The binder, a nanobody, covers a mostly helical patch on a DinB family protein from Bacillales, where acidic side chains lie among polar, basic and hydrophobic ones.

Target sequence: MEKLEYEWVKQTRQILLDQCKELNEDDFTKEFEFGFQSIRDSLVHVAGCYHAWLGSFVLSETSSPLLTKEVLNTMQVDDIKRYFEQADRYVEKVFEQFTDKFDESIEKELAWRANSGLIRKTPRQLLVHSITHESHHKGQIVAMLRLLGHTPKNTDILGLSAKELTK

Starting nanobody: QVQLQESGGGLVQAGGSLRLSCAASGRTDSLSKMAWFRQTPGKEREFVAAIYLKKDRTLYADSVKGRLTISRGNAKNTVSLQMNVLKPDDTAVYYCAALEFGKYGFKFYWGQGTQVTVSS

Computed backbone of the complex, before any changes:
């Protein structure tokens, strides 16, 4: 996994976030019986995965990487974009500091979950997990958009040949 | 680092009005929005309203739309919650909250709360 591939992930996420910014409050917060409840909850959950595994576990830069339900309930797309921007800074730091240690295990307890026991993972595993976890929930968010009557924009990486047209 | 001081709670008859105020002090230059939450005994704290400090945007829970109005106060980093046509169901502890997002990271601050009691 290289920085260029992560840039593609960010560009496709931006397309999705821009579409979500056009939703009214009812659609943005509508709860479904699949995924992480709502589009808002799902977006926060995706970003939180980066904060938890990369910001807290790999980098030890935060002990409270996740948002409370009360904070989540106040968030709009612009707040979520900022939460993703910090997640992106964590990804950049992992590339900067751990490239030659990508396959070396880190073993410690999770700072955000009491009684986690010792967890052993490599920076490579956690980076791939976070990116694929984002793609998994992106699919659920796209399904939510369709159920709400919206046509999802193309957020496939192969669709990025049009990135000059999307800004 | 950021302190929040609520005021304006109290006892009021159903149909009456109250105005809550909250002032943020300390390191406030990275605050992006302020919000009100409320909590009744035995229930989770619920969102009421929010206002963005650096743009003209407000947000309300459906249950209070049209009756409660969040606005900026006269002083910097002060917000008010105007509460009209109060109902007994509005009885709760009301908490001010502030969101910091900037060079100090992503952090959320709470006030101590102010009691609002609406008698029937």
């Amino acid at each position: 996994m290289e920085k260029l591939e992560y840039e593609w992930v960010k560009q496709t996420r931006q397309i999705l976030l821009d579409q979500c910014k056009e939703l009214n409050e009812d659609d943005f917060t509508k709860e479904f019986e699949f995924g992480f409840q709502s589009i808002r909850d799902s977006l926060v959950h995706v970003a939180g995965c980066y904060h938890a595994w990369l910001g807290s576990f790999v980098l030890s830069e935060t002990s409270s990487p996740l948002l409370t339900k009360e904070v989540l309930n106040t968030m709009q797309v612009d707040d979520i974009k900022r939460y993703f921007e910090q997640a992106d800074r964590y990804v950049e730091k992992v590339f900067e500091q751990f490239t030659d240690k990508f396959d070396e295990s880190i073993e410690k307890e999770l700072a955000w979950r009491a009684n986690s026991g010792l967890i052993r993972k490599t920076p490579r595993q956690l980076l791939v997990h976070s990116i694929t976890h984002e793609s998994h929930h992106k699919g659920q968010i796209v399904a939510m958009l369709r159920l709400l009557g919206h046509t999802p924009k193309n957020t496939d990486i192969l669709g990025l040949s049009a990135k000059e047209l999307t800004k | 680092q950021v302190q929040l001081q609520e005021s304006g709670g109290g006892l009021v008859q159903a149909g009456g009005s109250l105005r809550l105020s909250c002032a943020a002090s300390g390191r406030t230059d990275s605050l992006s929005k302020m919000a009100w939450f409320r909590q009744t005994p035995g229930k989770e704290r619920e969102f009421v309203a929010a206002i963005y400090l650096k743009k003209d945007r407000t947000l309300y829970a459906d249950s209070v739309k049209g009756r409660l109005t969040i606005s900026r106060g006269n002083a910097k980093n002060t917000v008010s919650l105007q509460m009209n046509v109060l109902k007994p169901d509005d009885t709760a502890v009301y908490y001010c909250a502030a969101l910091e997002f900037g060079k100090y990271g992503f952090k959320f601050y709470w006030g101590q709360g102010t009691q609002v009691t609406v008698s029937s």

Residues are numbered sequentially along each chain, with no antibody scheme. Every structure and outcome here is computed, and none has been confirmed by experiment. Each candidate is made from the reference, the best design so far, and compared with it.

Q: Does R57Y, in CDR2, reduce how well the binder holds onto the target?

A: No, the predicted hold is about the same. Arginine only grazes the target's D78, and tyrosine only grazes its Q76. Neither appears to contribute much in this pose, and the starting design remains the reference.

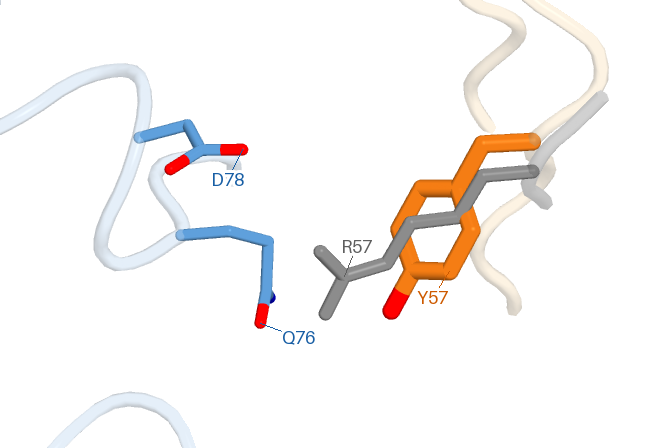
R57Y near target Q76 and D78, with the old side chain gray, the new one orange and target residues blue. Only one of the repeated predictions is pictured each time, with dashes for its possible hydrogen bonds; the description keeps to bonds found in a majority of the models.

Q: Does K33I, in CDR1, leave the binder's affinity intact?

A: No, predicted affinity drops sharply. K33 forms a salt bridge with the target's D79, rests against it, and hydrogen bonds to the backbone of target T74. Isoleucine can make neither polar interaction, which may be why this candidate has no reliable pose.

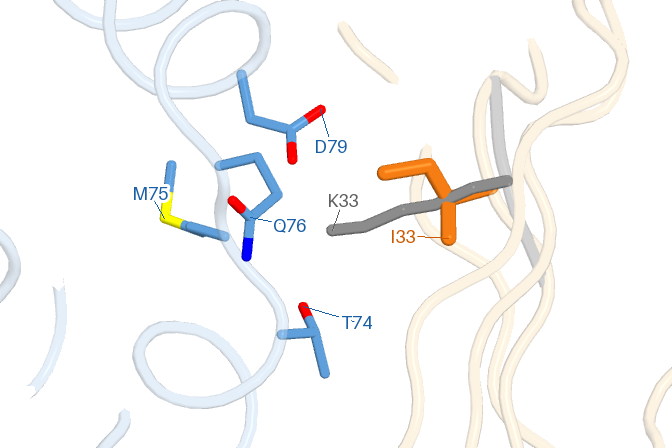
K33I beside target T74, M75, Q76 and D79.

Q: Does L99R, in CDR3, improve or worsen binding?

A: It greatly worsens predicted binding. L99 lies just within reach of the target's D79, so a positive charge might seem suitable, yet the arginine candidate cannot be placed with confidence. Its bulk, or a second positive charge near the binder's K33, could be responsible.

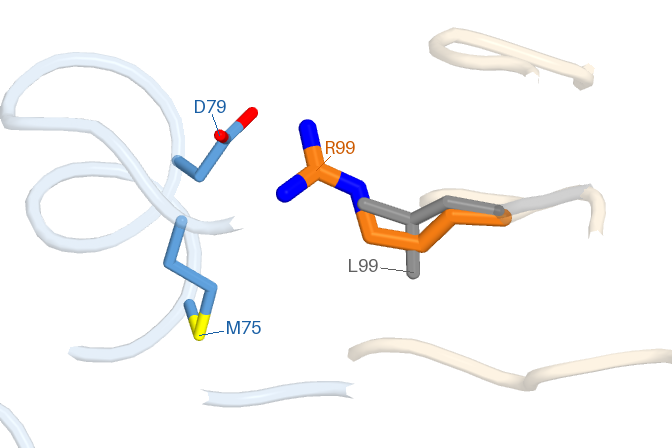
L99R beside target M75 and D79.

Q: Does R57A loosen the binder's hold?

A: No, the modelled hold is essentially unaffected. Alanine gives up the faint contact with target D78 and makes no lasting one of its own, again suggesting that this reference has little need of the arginine.

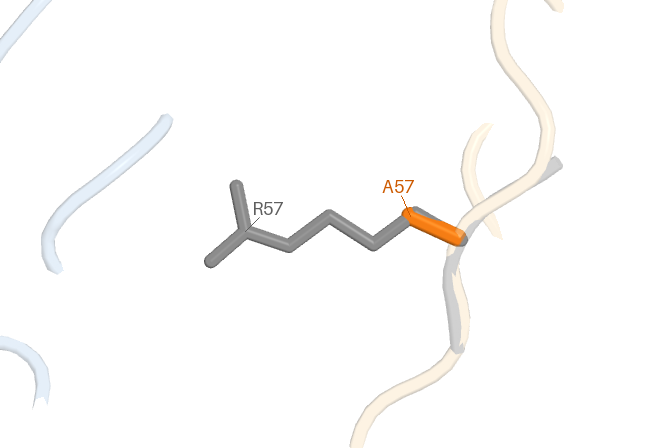
R57A in the binder, with no target residue near enough to draw.

Q: Is affinity preserved with K33I/R57Y?

A: No, computed affinity falls steeply, and no dependable pose emerges. Alone, R57Y is neutral and K33I is very damaging, so the likely cause is isoleucine displacing the lysine that bonds to target T74 and D79.

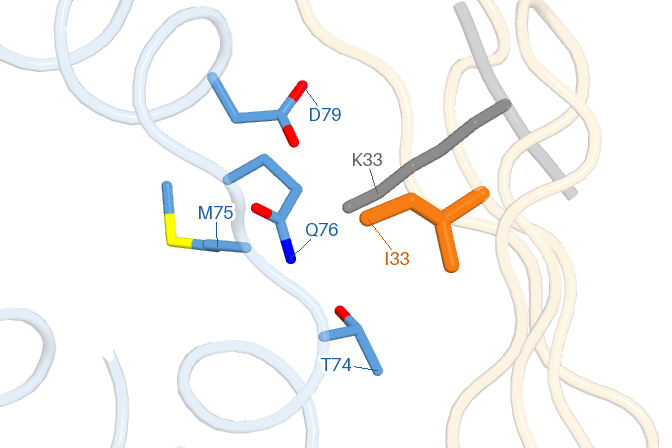
The K33I substitution of this pair, with target T74, M75, Q76 and D79.

Q: Can you tell whether Y104S, in CDR3, helps or harms binding?

A: It helps predicted binding, and this candidate becomes the reference. Tyrosine has no stable contact, while serine just brushes the target's E61, T62 and Y90. The clearer gains lie elsewhere: binder R57 hydrogen bonds to target Q76, and binder L59 and F108 settle against target T74 and E70, respectively. A smaller residue may let the nanobody seat more closely.

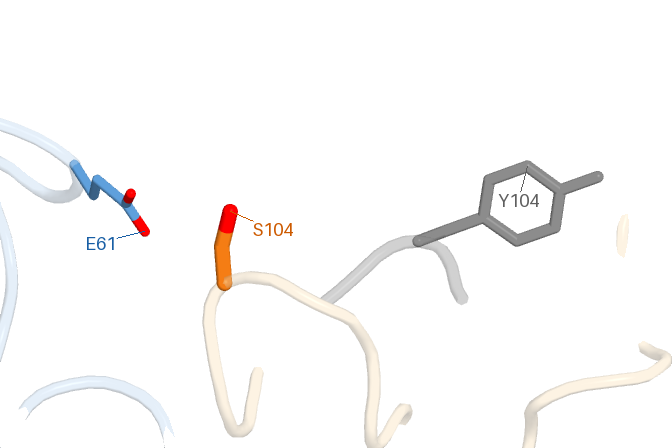
Y104S near target E61.

Q: Does G105P, in CDR3, weaken the hold on the target?

A: Yes, the predicted hold is reduced. Glycine has no steady contact to lose, and the proline candidate's pose is uncertain, so contacts do not explain the result. Proline may restrict the loop in a way that suits this particular reference poorly.

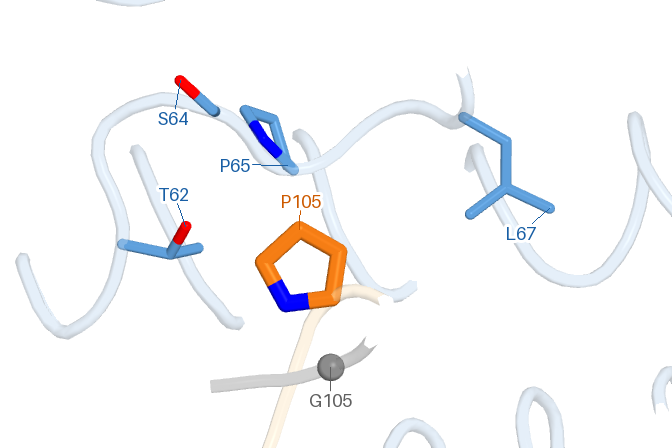
G105P near target T62, S64, P65 and L67.

Q: Does K33T leave affinity unchanged?

A: No, predicted affinity rises greatly, and K33T joins Y104S in the reference. Threonine keeps the packing and backbone hydrogen bond with target T74, but gives up lysine's other bond to T74 and its salt bridge to target D79. Binder S32 now hydrogen bonds to D79 as binder Y52 leaves it, and binder R57 bonds to the backbone of target L23. The gain comes although binder F47 loses T74 and binder K55 nears the like-charged target K21. Since isoleucine also removes the salt bridge, threonine's smaller size and hydroxyl plausibly make the difference.

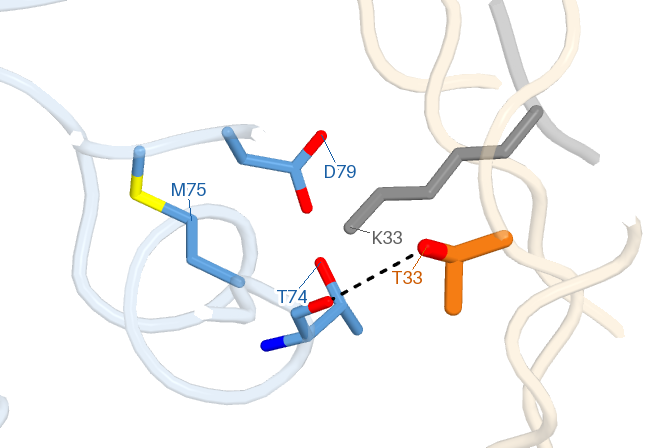
K33T beside target T74, M75 and D79.

Q: Does R57Y improve or worsen binding in this reference?

A: It worsens modelled binding considerably. R57 now has a salt bridge to target E25 as well as its bond to the L23 backbone, and tyrosine trades both for packing against target Q76. Binder T33 and L99 also lose contacts, and new ones from binder F47, L59 and Y60 evidently do not compensate. A once neutral substitution seems costly now that the arginine has partners.

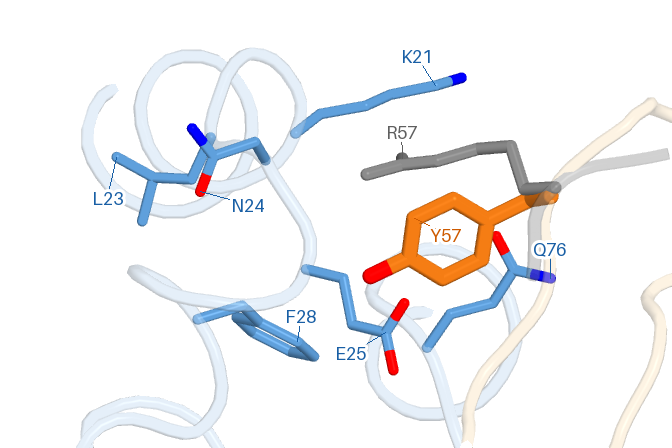
R57Y among target K21, L23, E25 and Q76.

Q: Does S32W, in CDR1, reduce the binder's grip?

A: Yes, the predicted grip is far weaker, with no trustworthy pose. Serine hydrogen bonds to target D79. Tryptophan removes that hydroxyl and is probably too large for the space.

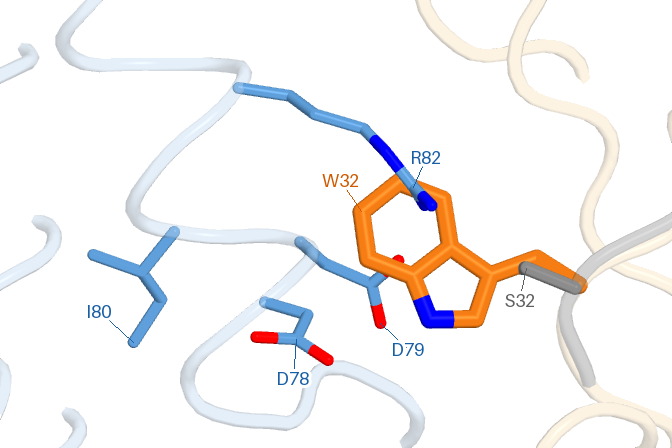
S32W beside target D78, D79, I80 and R82.

Q: Does affinity stay intact with F101L, in CDR3?

A: No, computed affinity drops. Phenylalanine lies against target R82, whereas leucine lies against target D79. An aromatic ring can pair favorably with arginine's flat, charged end, and an aliphatic group beside a carboxylate is probably a poor exchange.

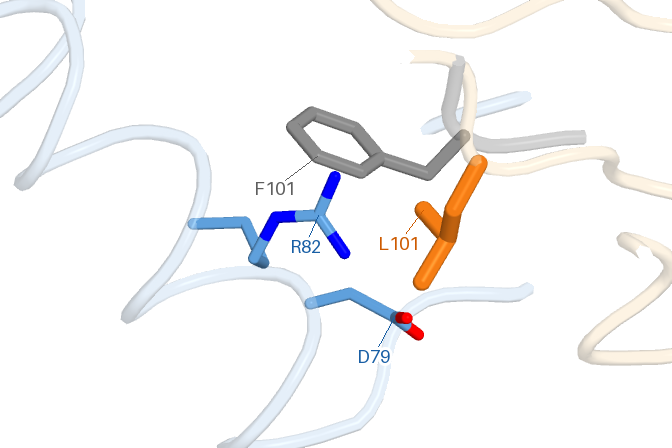
F101L with target D79 and R82.

Q: Is binding better or worse with L59N, in CDR2?

A: Neither, as the prediction looks neutral. Both side chains rest against target E25, and binder Y52 gains a hydrogen bond to it without clear benefit. The position seems to tolerate a polar residue, but the reference keeps leucine.

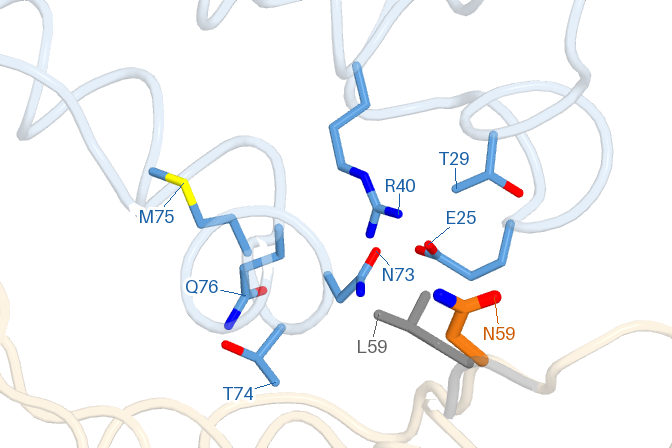
L59N near target E25, T74 and Q76.

Q: Does L99T lessen the hold on the target?

A: Yes, the expected hold is much reduced. In this reference L99 nestles against target V71 and T74, while the shorter threonine scarcely reaches T74. Binder T33 also loses its packing and hydrogen bond there, so the substitution appears to loosen the center of the interface with nothing in return.

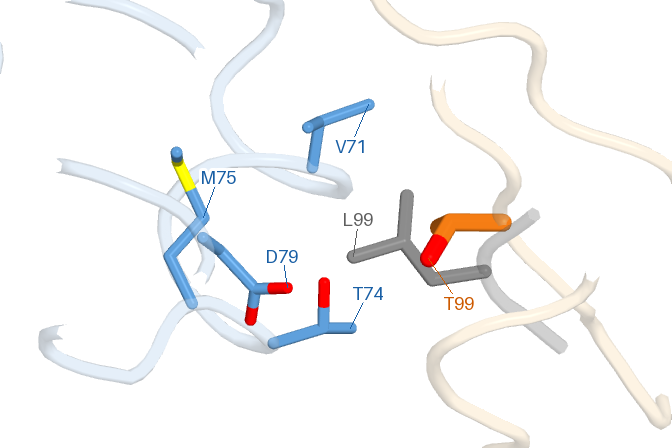
L99T beside target V71, T74, M75 and D79.

Q: Does A35T/F101G, spanning CDR1 and CDR3, leave affinity intact?

A: No, predicted affinity falls a long way, and the binder's placement becomes uncertain. Glycine removes the ring that meets target R82, while threonine adds bulk where alanine skims target T74. Either could hurt, and this pair cannot separate them.

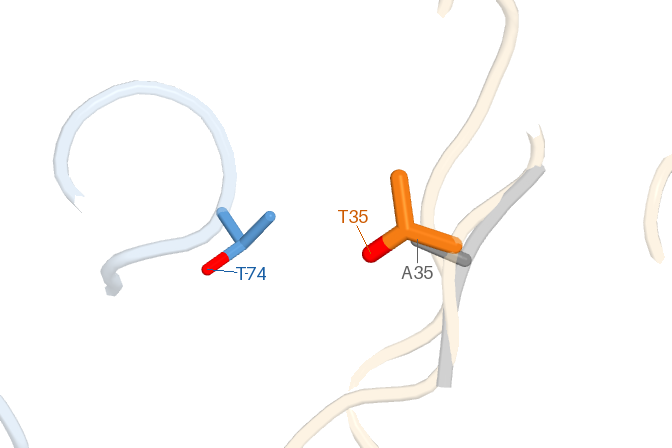
The A35T substitution of this pair, beside target T74.

Q: Does L99P/F108K, both in CDR3, strengthen or weaken binding?

A: It severely weakens predicted binding and leaves no convincing pose. Both original residues cover target V71 and T74, and F108 also meets target E70. Proline may distort the loop, and lysine lacks the ring's broad surface, but neither can be singled out.

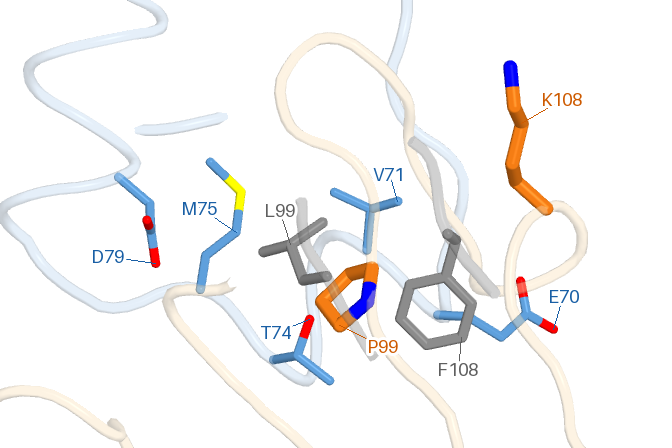
L99P/F108K with target E70, V71, T74, M75 and D79.

Q: Does L99K reduce how well the binder holds on?

A: No, the predicted hold becomes firmer, and L99K is carried into the reference. In place of leucine's packing on target V71 and T74, lysine hydrogen bonds to both the backbone and side chain of T74 and forms a salt bridge with target D79. Binder F47 regains T74, while binder S32 and T33 lose their contacts with D79 and T74.

Lysine thus takes over the bonds K33 once made, which may be the compensation L99T lacks. L99R was tried with K33 still present, so its failure could reflect either that neighbor or arginine's shape.

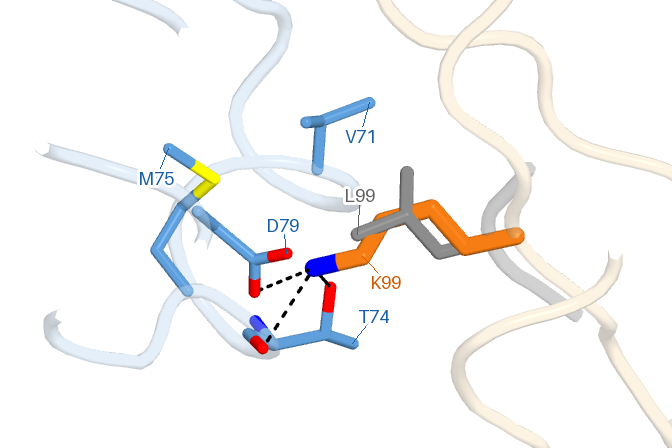
L99K beside target V71, T74, M75 and D79.

Q: Does Y52N/G105P, spanning CDR2 and CDR3, leave affinity as it is?

A: No, modelled affinity increases, and both substitutions enter the reference. Asparagine only brushes target Q76, where tyrosine sat snugly, and proline meets target Y83, where glycine had no stable partner. Binder A50 gains packing against target T74, and the backbone of binder R57 hydrogen bonds to Q76. G105P alone was unfavorable in an earlier reference, so its effect may depend on Y52N or on the intervening substitutions. Neither member of the pair can take the credit alone.

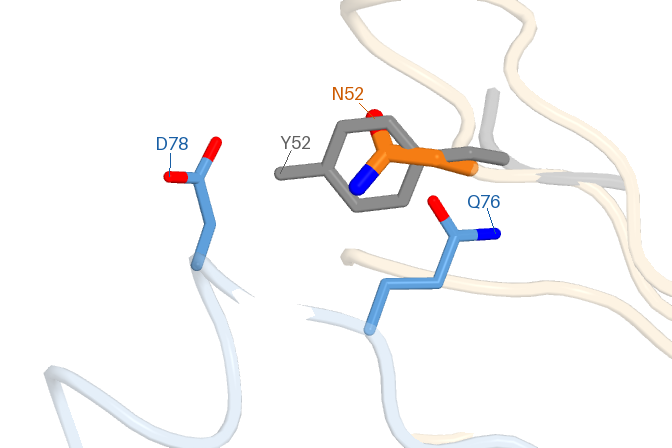
The Y52N substitution of this pair, near target Q76 and D78.

Q: Can you tell whether F106V, in CDR3, improves or worsens binding?

A: It worsens predicted binding by a wide margin. Phenylalanine spreads across target L67, V71, M75, D79 and Y83, whereas valine hardly reaches L67 and V71, and binder P105 loses Y83. Binder R57 gains a salt bridge to target E25 and binder F101 gains contact with D79, but these apparently cannot replace a well filled, largely hydrophobic patch.

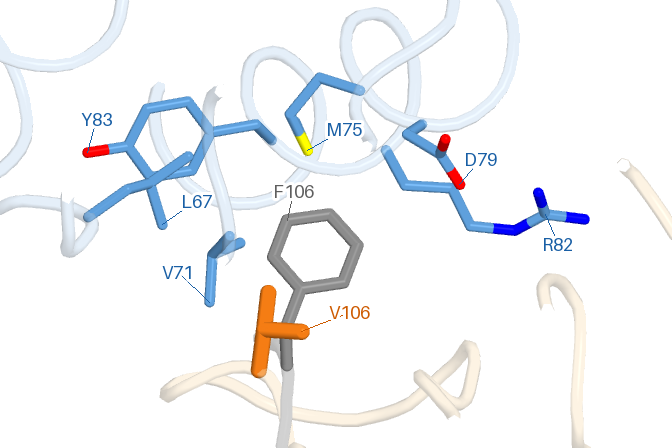
F106V among target L67, V71, M75, D79, R82 and Y83.

The best design overall is K33T/Y52N/L99K/Y104S/G105P, which has a confidently modelled interface and is predicted to bind far better than the starting nanobody.

Final sequence: QVQLQESGGGLVQAGGSLRLSCAASGRTDSLSTMAWFRQTPGKEREFVAAINLKKDRTLYADSVKGRLTISRGNAKNTVSLQMNVLKPDDTAVYYCAAKEFGKSPFKFYWGQGTQVTVSS

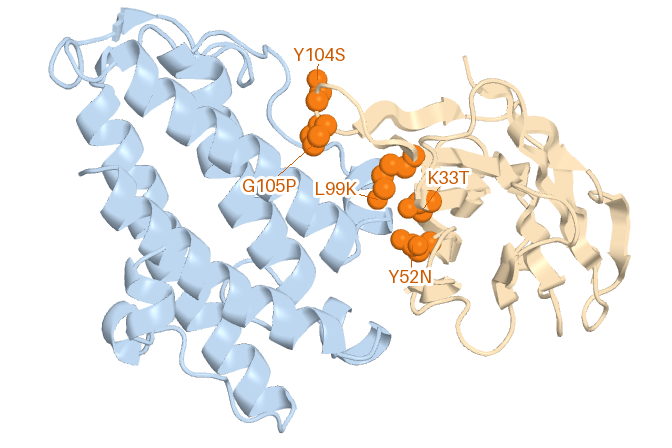
The final complex, with the target pale blue, the binder pale orange and side chains that differ from the start as orange spheres.

The predictions favor a binder that meets the target's T74 and D79 with polar bonds and surrounds them with aromatic packing. On the binder, that means lysine at 99 together with a small, polar threonine at 33. Phenylalanine is favored at 106, over the hydrophobic patch around target V71, M75 and Y83, and at 101, against target R82. Binder F108, F37 and W110 cover the area around target E70, though none is tested alone.

Toward the edges, the predictions favor serine at binder position 104, asparagine at 52 paired with proline at 105, and keeping arginine at 57 once it reaches the target backbone. Position 59 accepts leucine or asparagine. They disfavor smaller side chains at 101 or 106, tryptophan at 32, isoleucine at 33, and threonine or arginine at 99 in the settings tried. Because contacts shift as substitutions accumulate, a result in one reference may not carry over to the next.